# Changing a Minibinder Against a Caudoviricetes Tail Terminator

The target is the tail terminator from Caudoviricetes.

Target sequence: MVEVVEPPDGETLAVQYLAALLAGQPGFESVEVSGSLASEDPDFEPPAEAVVVRGTGGAPRDVLVTDAQITLTAWAATPGAEIRAGEIARRCAALMVAAERLGFMAGTACTRVQVFSVPYNDPDPTTGRARYSATYGVSLRGHVVRV

Starting binder sequence: MKEERKERRKKRLRRLLKLYKRDLEFSIEMREKYKELRKDDGTDISREDIEEHLEVLSIMINYNNKQIAKVKRKLKQ

In silico complex, binder last:
Amino acid sequence: MVEVVEPPDGETLAVQYLAALLAGQPGFESVEVSGSLASEDPDFEPPAEAVVVRGTGGAPRDVLVTDAQITLTAWAATPGAEIRAGEIARRCAALMVAAERLGFMAGTACTRVQVFSVPYNDPDPTTGRARYSATYGVSLRGHVVRV
Amino acid sequence: MKEERKERRKKRLRRLLKLYKRDLEFSIEMREKYKELRKDDGTDISREDIEEHLEVLSIMINYNNKQIAKVKRKLKQ
């Protein structure tokens, strides 16, 4: 039997972390958080206010820790709702940075959060829907699996 | 078509359930650790930070319990 370290799924961990904390934030309960693969579910309905979490790369740091790159896009309901999209993005930015102080992101240890890009206005080029984007590096612990 | 789609959905739901249960177990374990730290006068972590961690962990536990119940309900359909 061999023990190996499965790298963390940074996208899924960030989804769970943000979804749980946003649900408890007044004014942000309507925001739905999903990963990049949610659109492959035929039952998926696009939410009116959303944060889409996308794992956009990363690198191993050591045996247990991976530096995951996470890109968040915050969507508001209509093309003209840029102030709201920015509000959602900035609240997510605060929550992402807090994970370093907390020492965890959902079900795993988090030792560092690096801001690669603060939220910026990034409207959807196809629909014009209001959208903000931001990018983070998060250092997350993997878990031991016996194979 | 309908049976393949239903089976893929159930497989996804079972994966989500496993993930939520793992996250719940981690959050409970961490909450117990911070409860013990709260009793220890010699820790490097401030009392204010300990209480913040406990509050956040309670939120995570509540969320995970709700998601586990939701997924279990969907698996019965």
């Amino acid at each position: 039997m061999v023990e190996v370290v499965e790298p963390p799924d940074g996208e899924t961990l960030a989804v769970q972390y943000l979804a749980a904390l946003l649900a408890g934030q007044p004014g942000f309960e309507s925001v739905e958080v999903s990963g990049s693969l949610a659109s492959e579910d035929p039952d998926f309905e696009p939410p009116a206010e959303a944060v889409v979490v996308r794992g956009t790369g990363g690198a191993p740091r050591d045996v247990l820790v991976t530096d995951a790159q996470i890109t968040l896009t915050a969507w508001a309901a209509t093309p003209g709702a840029e102030i709201r999209a920015g509000e959602i993005a900035r609240r997510c930015a605060a929550l992402m940075v807090a994970a370093e102080r907390l020492g965890f992101m959902a079900g795993t240890a988090c030792t560092r959060v690096q801001v690669f890009s603060v939220p910026y206005n990034d409207p959807d080029p196809t629909t014009g829907r209001a959208r903000y984007s931001a990018t983070y590096g998060v250092s997350l612990r993997g878990h031991v699996v016996r194979v | 078509m309908k049976e393949e789609r239903k089976e893929r959905r159930k497989k996804r739901l079972r994966r989500l359930l496993k993930l939520y249960k793992r996250d719940l177990e981690f959050s409970i374990e961490m909450r117990e650790k911070y409860k013990e730290l709260r009793k220890d006068d010699g820790t490097d972590i401030s009392r204010e930070d300990i209480e913040e961690h406990l509050e956040v962990l309670s939120i995570m536990i509540n969320y995970n319990n709700k998601q586990i119940a939701k997924v279990k309900r969907k698996l019965k359909q």

All structures described here, and all gains, losses and neutral effects, are computational estimates rather than measurements.

## Candidate 1: I59V

The modeled complex suggests that the binder change I59V leaves binding about the same. In helix 2, isoleucine rests against target L21, and valine keeps that contact despite being one carbon smaller. Elsewhere, binder R22 loses its hydrogen bond to target H143 at no evident cost. The starting design remains the template, the best design so far, on which each new change is made.

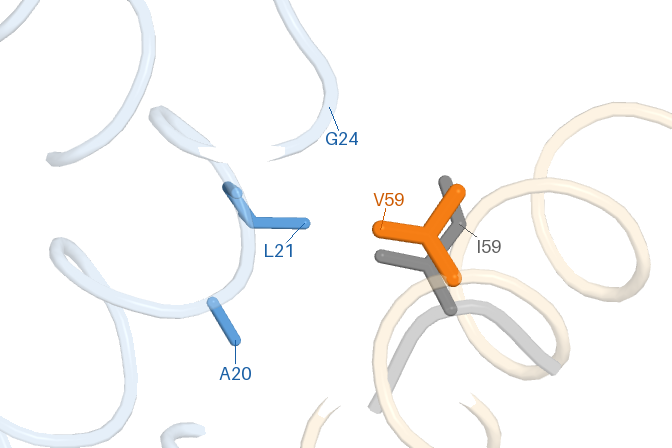
I59V near target A20, L21 and G24, with the old side chain in gray, the new one in orange and target residues in blue. In every panel, a dashed line is a polar contact in that particular model; the description keeps to bonds found in a majority of the models.

## Candidate 2: E52R

For E52R, the predicted consequence is much weaker binding. Binder E52, in helix 2, forms a salt bridge with target R101. Arginine would bring like charges together, so repulsion is a plausible cause, although this candidate cannot be placed on the target reliably enough to inspect its contacts. The change is discarded.

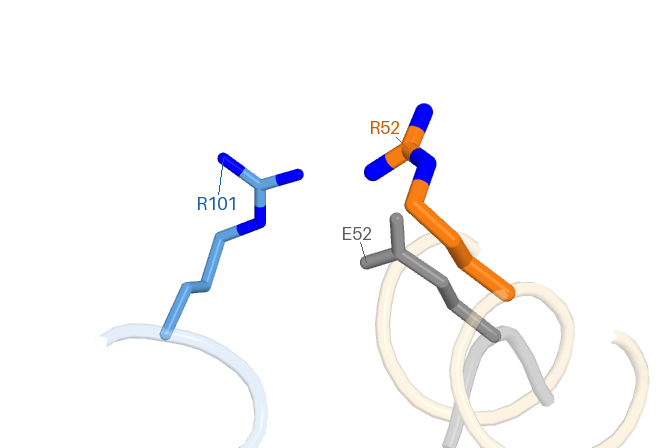
E52R beside target R101.

## Candidate 3: R15Y

The binder carrying R15Y is predicted to outperform the template by a wide margin. Arginine at this helix 1 position has no lasting contact with the target, whereas tyrosine forms a hydrogen bond to target D9. The rigid ring may present its hydroxyl more steadily than flexible arginine presents its charged tip. Binder I59 also gains contact with target A20, and binder R22 now leans against target H143 instead of hydrogen bonding to it. This candidate becomes the template.

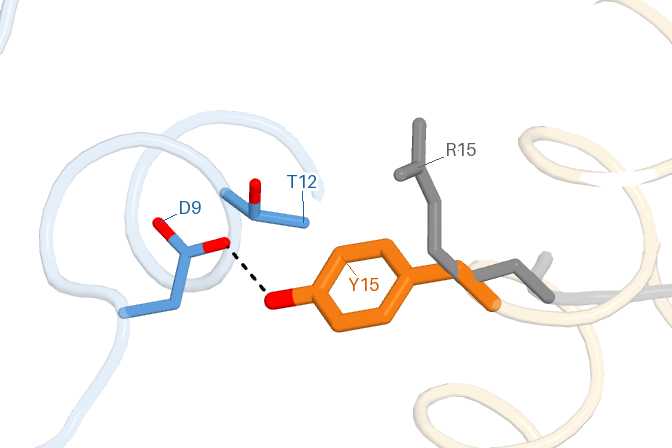
R15Y with target D9 and T12.

## Candidate 4: F26V

The computed effect of F26V is a large impairment of binding. The ring of binder F26, in helix 1, lies against target F104, G107 and T108. Valine reaches only G107, and binder I59 loses its contact with target A20. Reduced coverage of this target loop may contribute, as may valine's branched beta carbon, which suits a helix poorly; this comparison cannot separate the two. The template keeps F26.

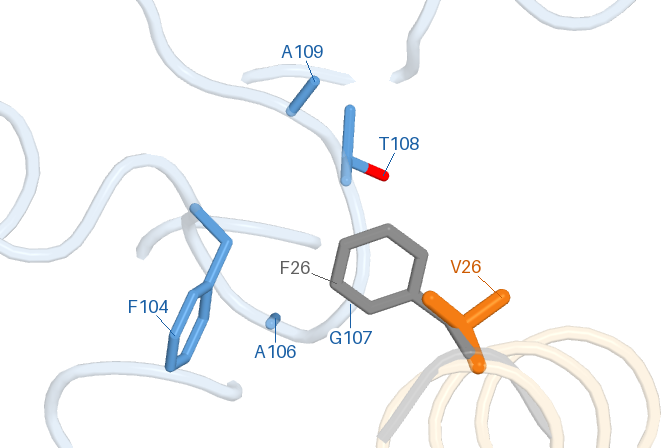
F26V with target F104, A106, G107, T108 and A109.

## Candidate 5: Y63S

The Y63S variant is expected to bind far less well. Binder Y63, in helix 2, covers Q16, A19 and A20 on a target helix. Serine retains a hydroxyl but lacks the ring, and probably leaves that surface uncovered. The modeled arrangement is too uncertain to confirm this, and the change is dropped.

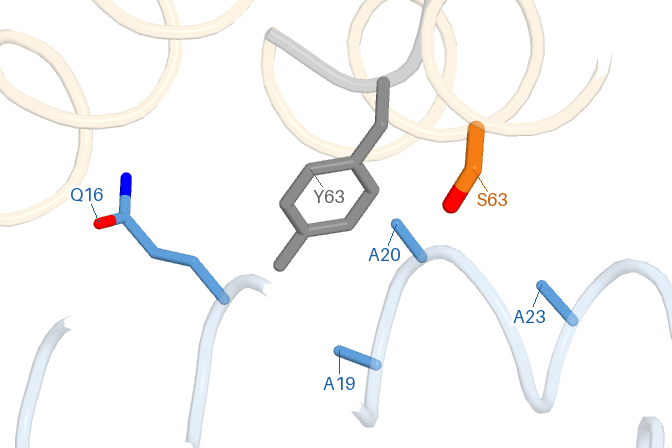
Y63S with target Q16, A19, A20 and A23.

## Candidate 6: D23S

With D23S applied, predicted binding is enhanced. In the template, this helix 1 aspartate sits against target A106 and G107 and hydrogen bonds to the G107 backbone. Serine exchanges these contacts for a hydrogen bond to target Q16. A small, neutral side chain may be easier to accommodate beside this uncharged surface, since a carboxylate is costly to withdraw from water. D23S is carried forward.

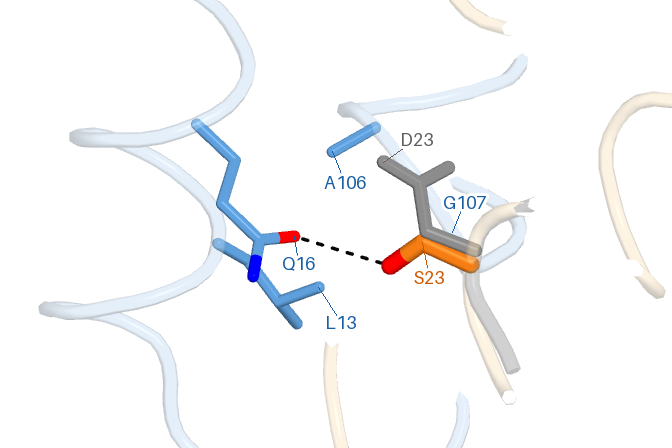
D23S with target L13, Q16, A106 and G107.

## Candidate 7: E55T

Modeling suggests that E55T neither tightens nor loosens binding appreciably. Neither glutamate nor threonine makes a persistent target contact from this helix 2 position, so removing the charge appears to cost the interface nothing. The template is unchanged.

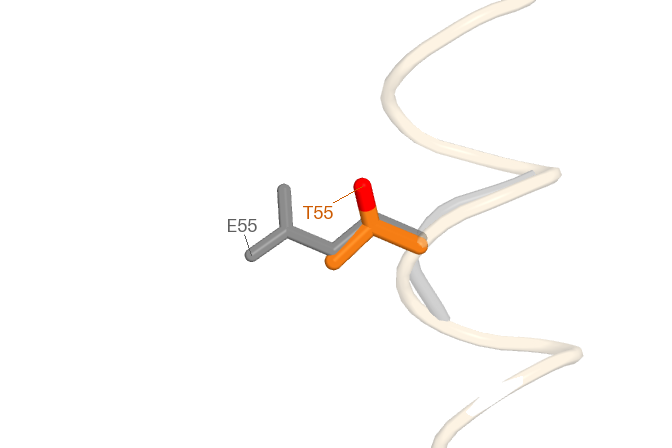
E55T, with no target residue close enough to be drawn.

## Candidate 8: D44E

In the case of D44E, predicted binding holds. The change lengthens a side chain in a binder loop by one methylene group and preserves its charge. Neither version engages the target steadily, which is consistent with the neutral result. D44 stays.

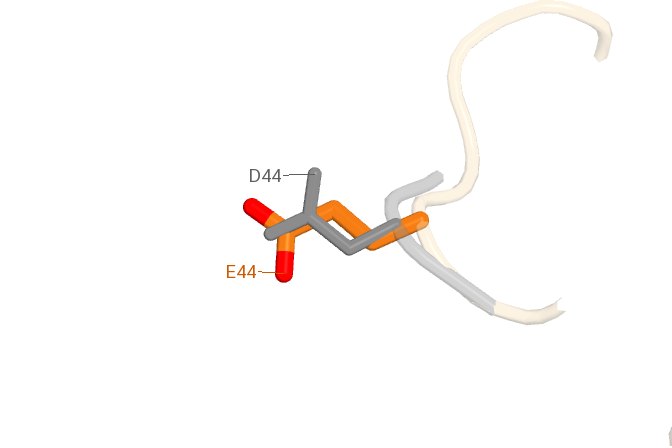
D44E, with no target residue near enough to appear.

## Candidate 9: Y63F

The binder carrying Y63F roughly matches the template in computed binding. Phenylalanine gives up tyrosine's contact with target Q16 but still covers target A19 and A20. Read alongside Y63S, this suggests that the ring supplies the useful interaction and the hydroxyl is dispensable. With no clear gain, the template retains tyrosine.

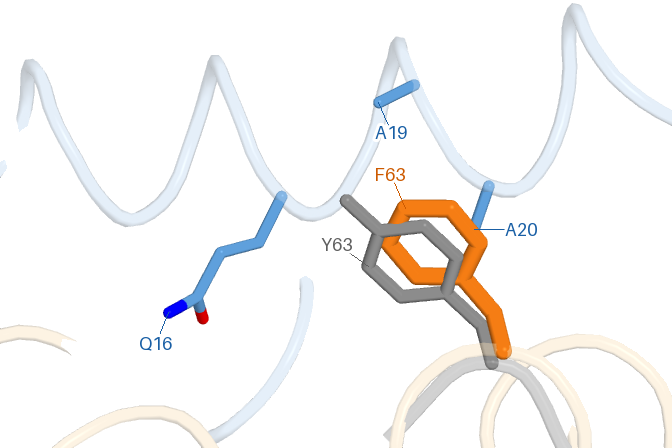
Y63F with target Q16, A19 and A20.

## Candidate 10: R22Y

The prediction for R22Y is impaired binding. In the current template, R22 on helix 1 forms a salt bridge with target E6 and rests against target H143. Tyrosine preserves the H143 contact but has no positive charge to offer E6, which probably accounts for the loss. Arginine is retained.

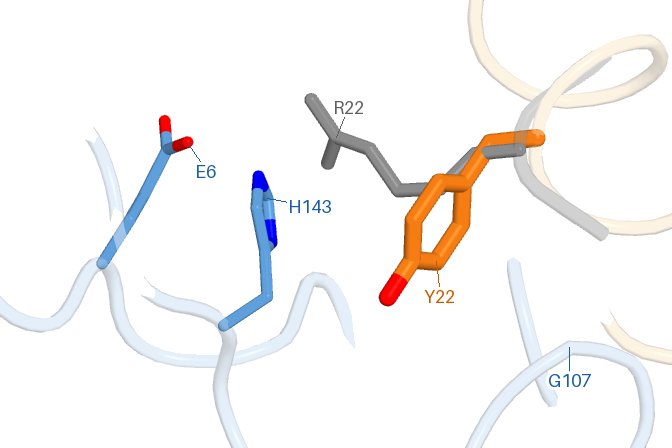
R22Y with target E6, G107 and H143.

## Candidate 11: E52T

The E52T variant is expected to bind about as well as the template. Glutamate pairs with target R101 and lies against target L102, while threonine loses the salt bridge and only grazes L102. The salt bridge therefore seems dispensable, and the large penalty for E52R more likely comes from introducing a long, positive side chain near R101. The template keeps E52.

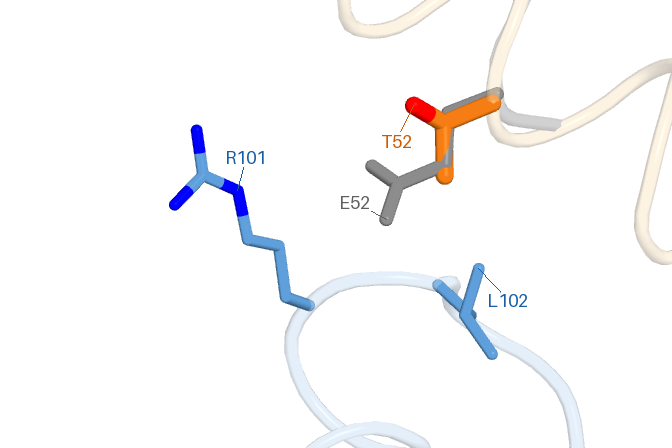
E52T with target R101 and L102.

## Candidate 12: R5K

With R5K in place, modeled binding is maintained. Binder R5, near the start of helix 1, touches target P42. Lysine keeps the positive charge but finds no stable partner, suggesting that the P42 contact contributes little. The change is not adopted.

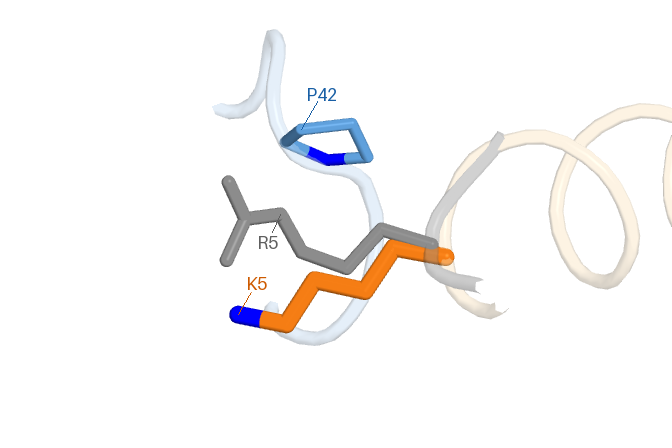
R5K beside target P42.

## Candidate 13: Y63V

The modeled complex indicates that Y63V loosens binding. Where tyrosine spans target Q16, A19 and A20, valine reaches only A20. Phenylalanine is thus tolerated at this position, valine is worse, and serine, on an earlier template, is far worse. The series implies that this surface favors a side chain that is both broad and largely nonpolar. Y63 remains.

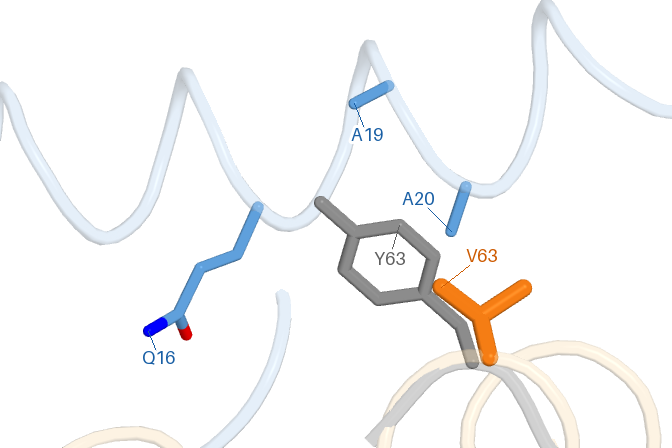
Y63V with target Q16, A19 and A20.

## Candidate 14: Y34V

For Y34V, the computed consequence is weaker binding. Binder Y34, in helix 1, only brushes target L102, and valine has no sustained target contact. So small a difference does not readily explain the result, although an effect on the binder's own fold is possible. The change is set aside.

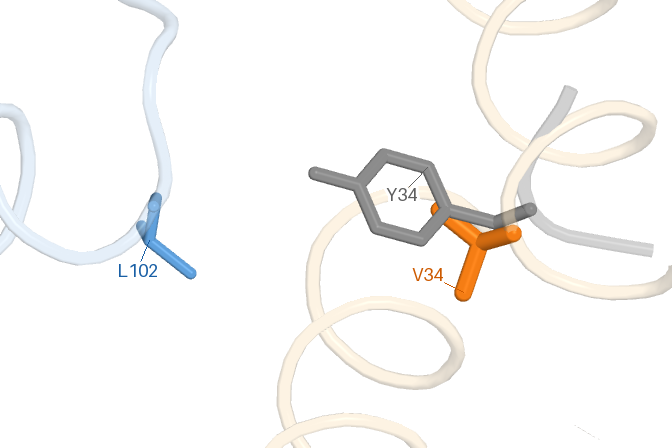
Y34V near target L102.

## Candidate 15: S27I and H53L

The binder carrying S27I and H53L is predicted to fall far short of the template. In helix 1, isoleucine turns serine's glancing contact with target A106 into fuller packing. In helix 2, leucine still touches target L102 but cannot reproduce histidine's hydrogen bond to that residue's backbone.

Neighboring contacts shift as well. Binder V56 loses target L102, binder I59 loses target L21, and binder M60 trades target A20 for F104. The missing hydrogen bond or the added bulk at position 27 could each disturb the fit, so neither change can be blamed alone. Both are discarded.

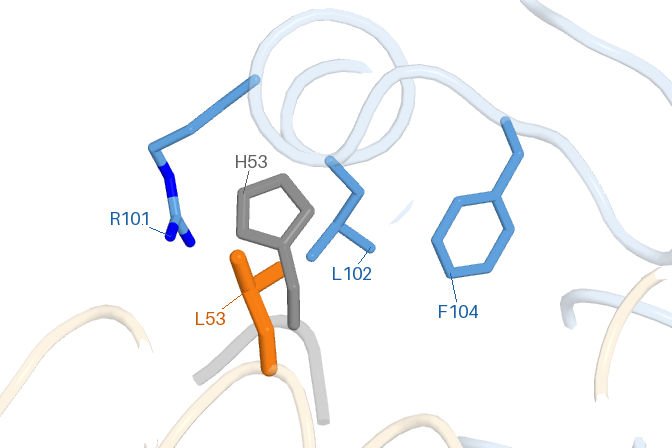
H53L with target R101, L102 and F104.

## Candidate 16: H53K

The computed effect of H53K is improved binding. Histidine lies against target L102 and hydrogen bonds to its backbone, whereas lysine bonds to the backbones of both target R101 and L102. Its flexible chain and terminal ammonium group seem well suited to reaching carbonyl oxygens at the end of a target helix. Binder M60 also gains contact with target A106 while losing target L21. H53K enters the template.

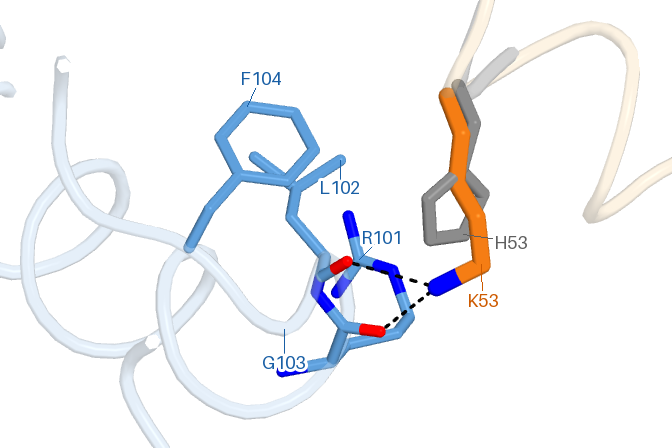
H53K with target R101, L102, G103 and F104.

## Candidate 17: R9E and L19S

The variant with R9E and L19S, both in helix 1, is expected to bind better. Binder R9 has no steady partner in the template, but glutamate hydrogen bonds to target S39 and the backbone of target E40, and also packs against E40. At position 19, serine replaces leucine's contact with target T12 with a hydrogen bond to target Q16.

Nearby, binder R8 gains packing and a salt bridge with target E40, and binder R12 settles against target L37. A more extensive polar network plausibly explains the gain, but neither change is tested alone, so the credit cannot be divided. Both are carried forward.

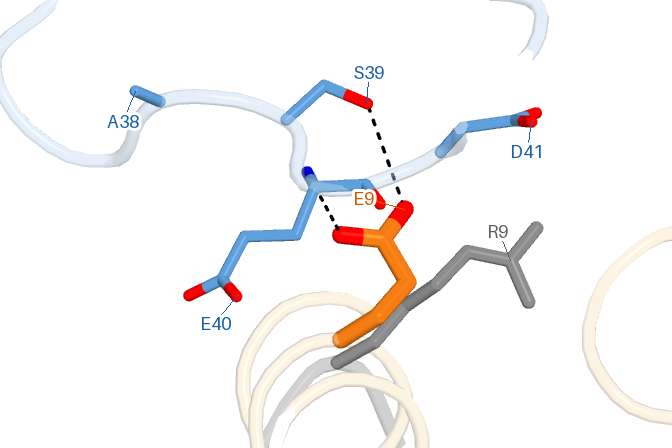
R9E with target A38, S39, E40 and D41.

## Candidate 18: F26N

With F26N applied, predicted binding stays about level. Asparagine keeps contact with target G107 and loses target F104 and T108, just as valine does, so lost ring contacts alone cannot explain the F26V result.

Here, binder M30 and K53 gain contact with target F104, and binder S23 hydrogen bonds to the backbone of target A106, although binder E9 loses its bond to target S39. These neighbors may compensate for the missing ring. Because the template has changed since F26V, the tolerance could reflect either asparagine itself or its new surroundings. F26 is retained.

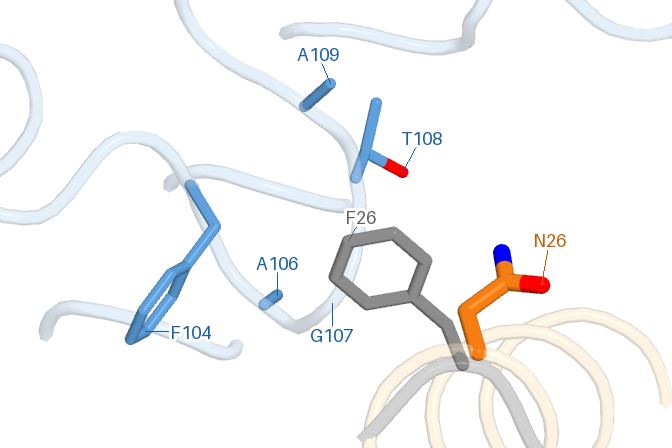
F26N with target F104, A106, G107, T108 and A109.

## Candidate 19: L57A and N64D

Modeling suggests that L57A and N64D together loosen binding. In helix 2, binder L57 presses against target F104, which alanine scarcely reaches. Binder N64 lightly touches target Q16, and aspartate loses even that contact. Binder S23 and Y63 also lose their interactions with Q16, and binder R12 loses its hydrogen bond to the backbone of target L37. Reduced nonpolar packing, a new charge near Q16, or both could be responsible. Neither change is kept.

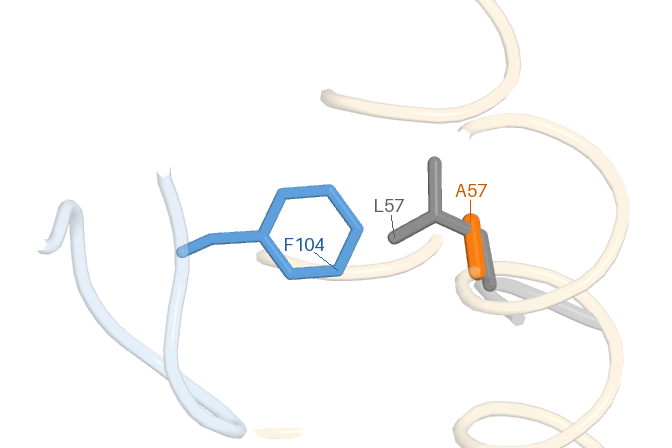
L57A beside target F104.

## The final design and what the target favors

The best design overall is candidate 17, which carries R9E, R15Y, L19S, D23S and H53K. It is predicted to bind far better than the starting design, and its interface is modeled with confidence.

Final binder sequence: MKEERKEREKKRLRYLLKSYKRSLEFSIEMREKYKELRKDDGTDISREDIEEKLEVLSIMINYNNKQIAKVKRKLKQ

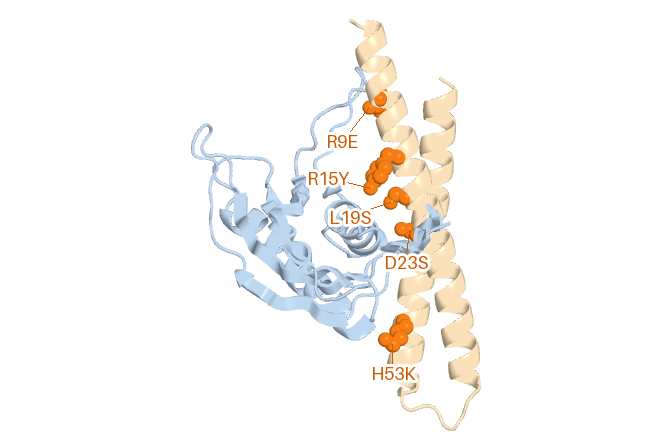
The whole final complex, with the target in pale blue, the binder in pale orange and side chains that differ from the start as orange spheres.

Along binder helix 1, the predictions favor well-placed polar groups. Y15 bonds to target D9, while small, neutral S19 and S23 bond to target Q16. Charged R8, E9 and R12 engage the target loop from L37 to E40, though the benefit of E9 and S19 is seen only as a pair. Position 22, near target E6 and H143, favors arginine over tyrosine. Binder F26 covers the loop around target F104, with asparagine tolerated in the final setting.

Along helix 2, the predictions favor a nonpolar face. Binder V56 and L57 meet target F104, while I59, M60 and an aromatic ring at position 63 cover the target helix around A20. Beside this face, position 53 favors a hydrogen bond donor, with lysine preferred for the backbone of target R101 and L102.

The predictions argue against arginine at binder position 52, valine at 26 or 34, and small side chains at 63. They also disfavor S27I combined with H53L, and L57A combined with N64D.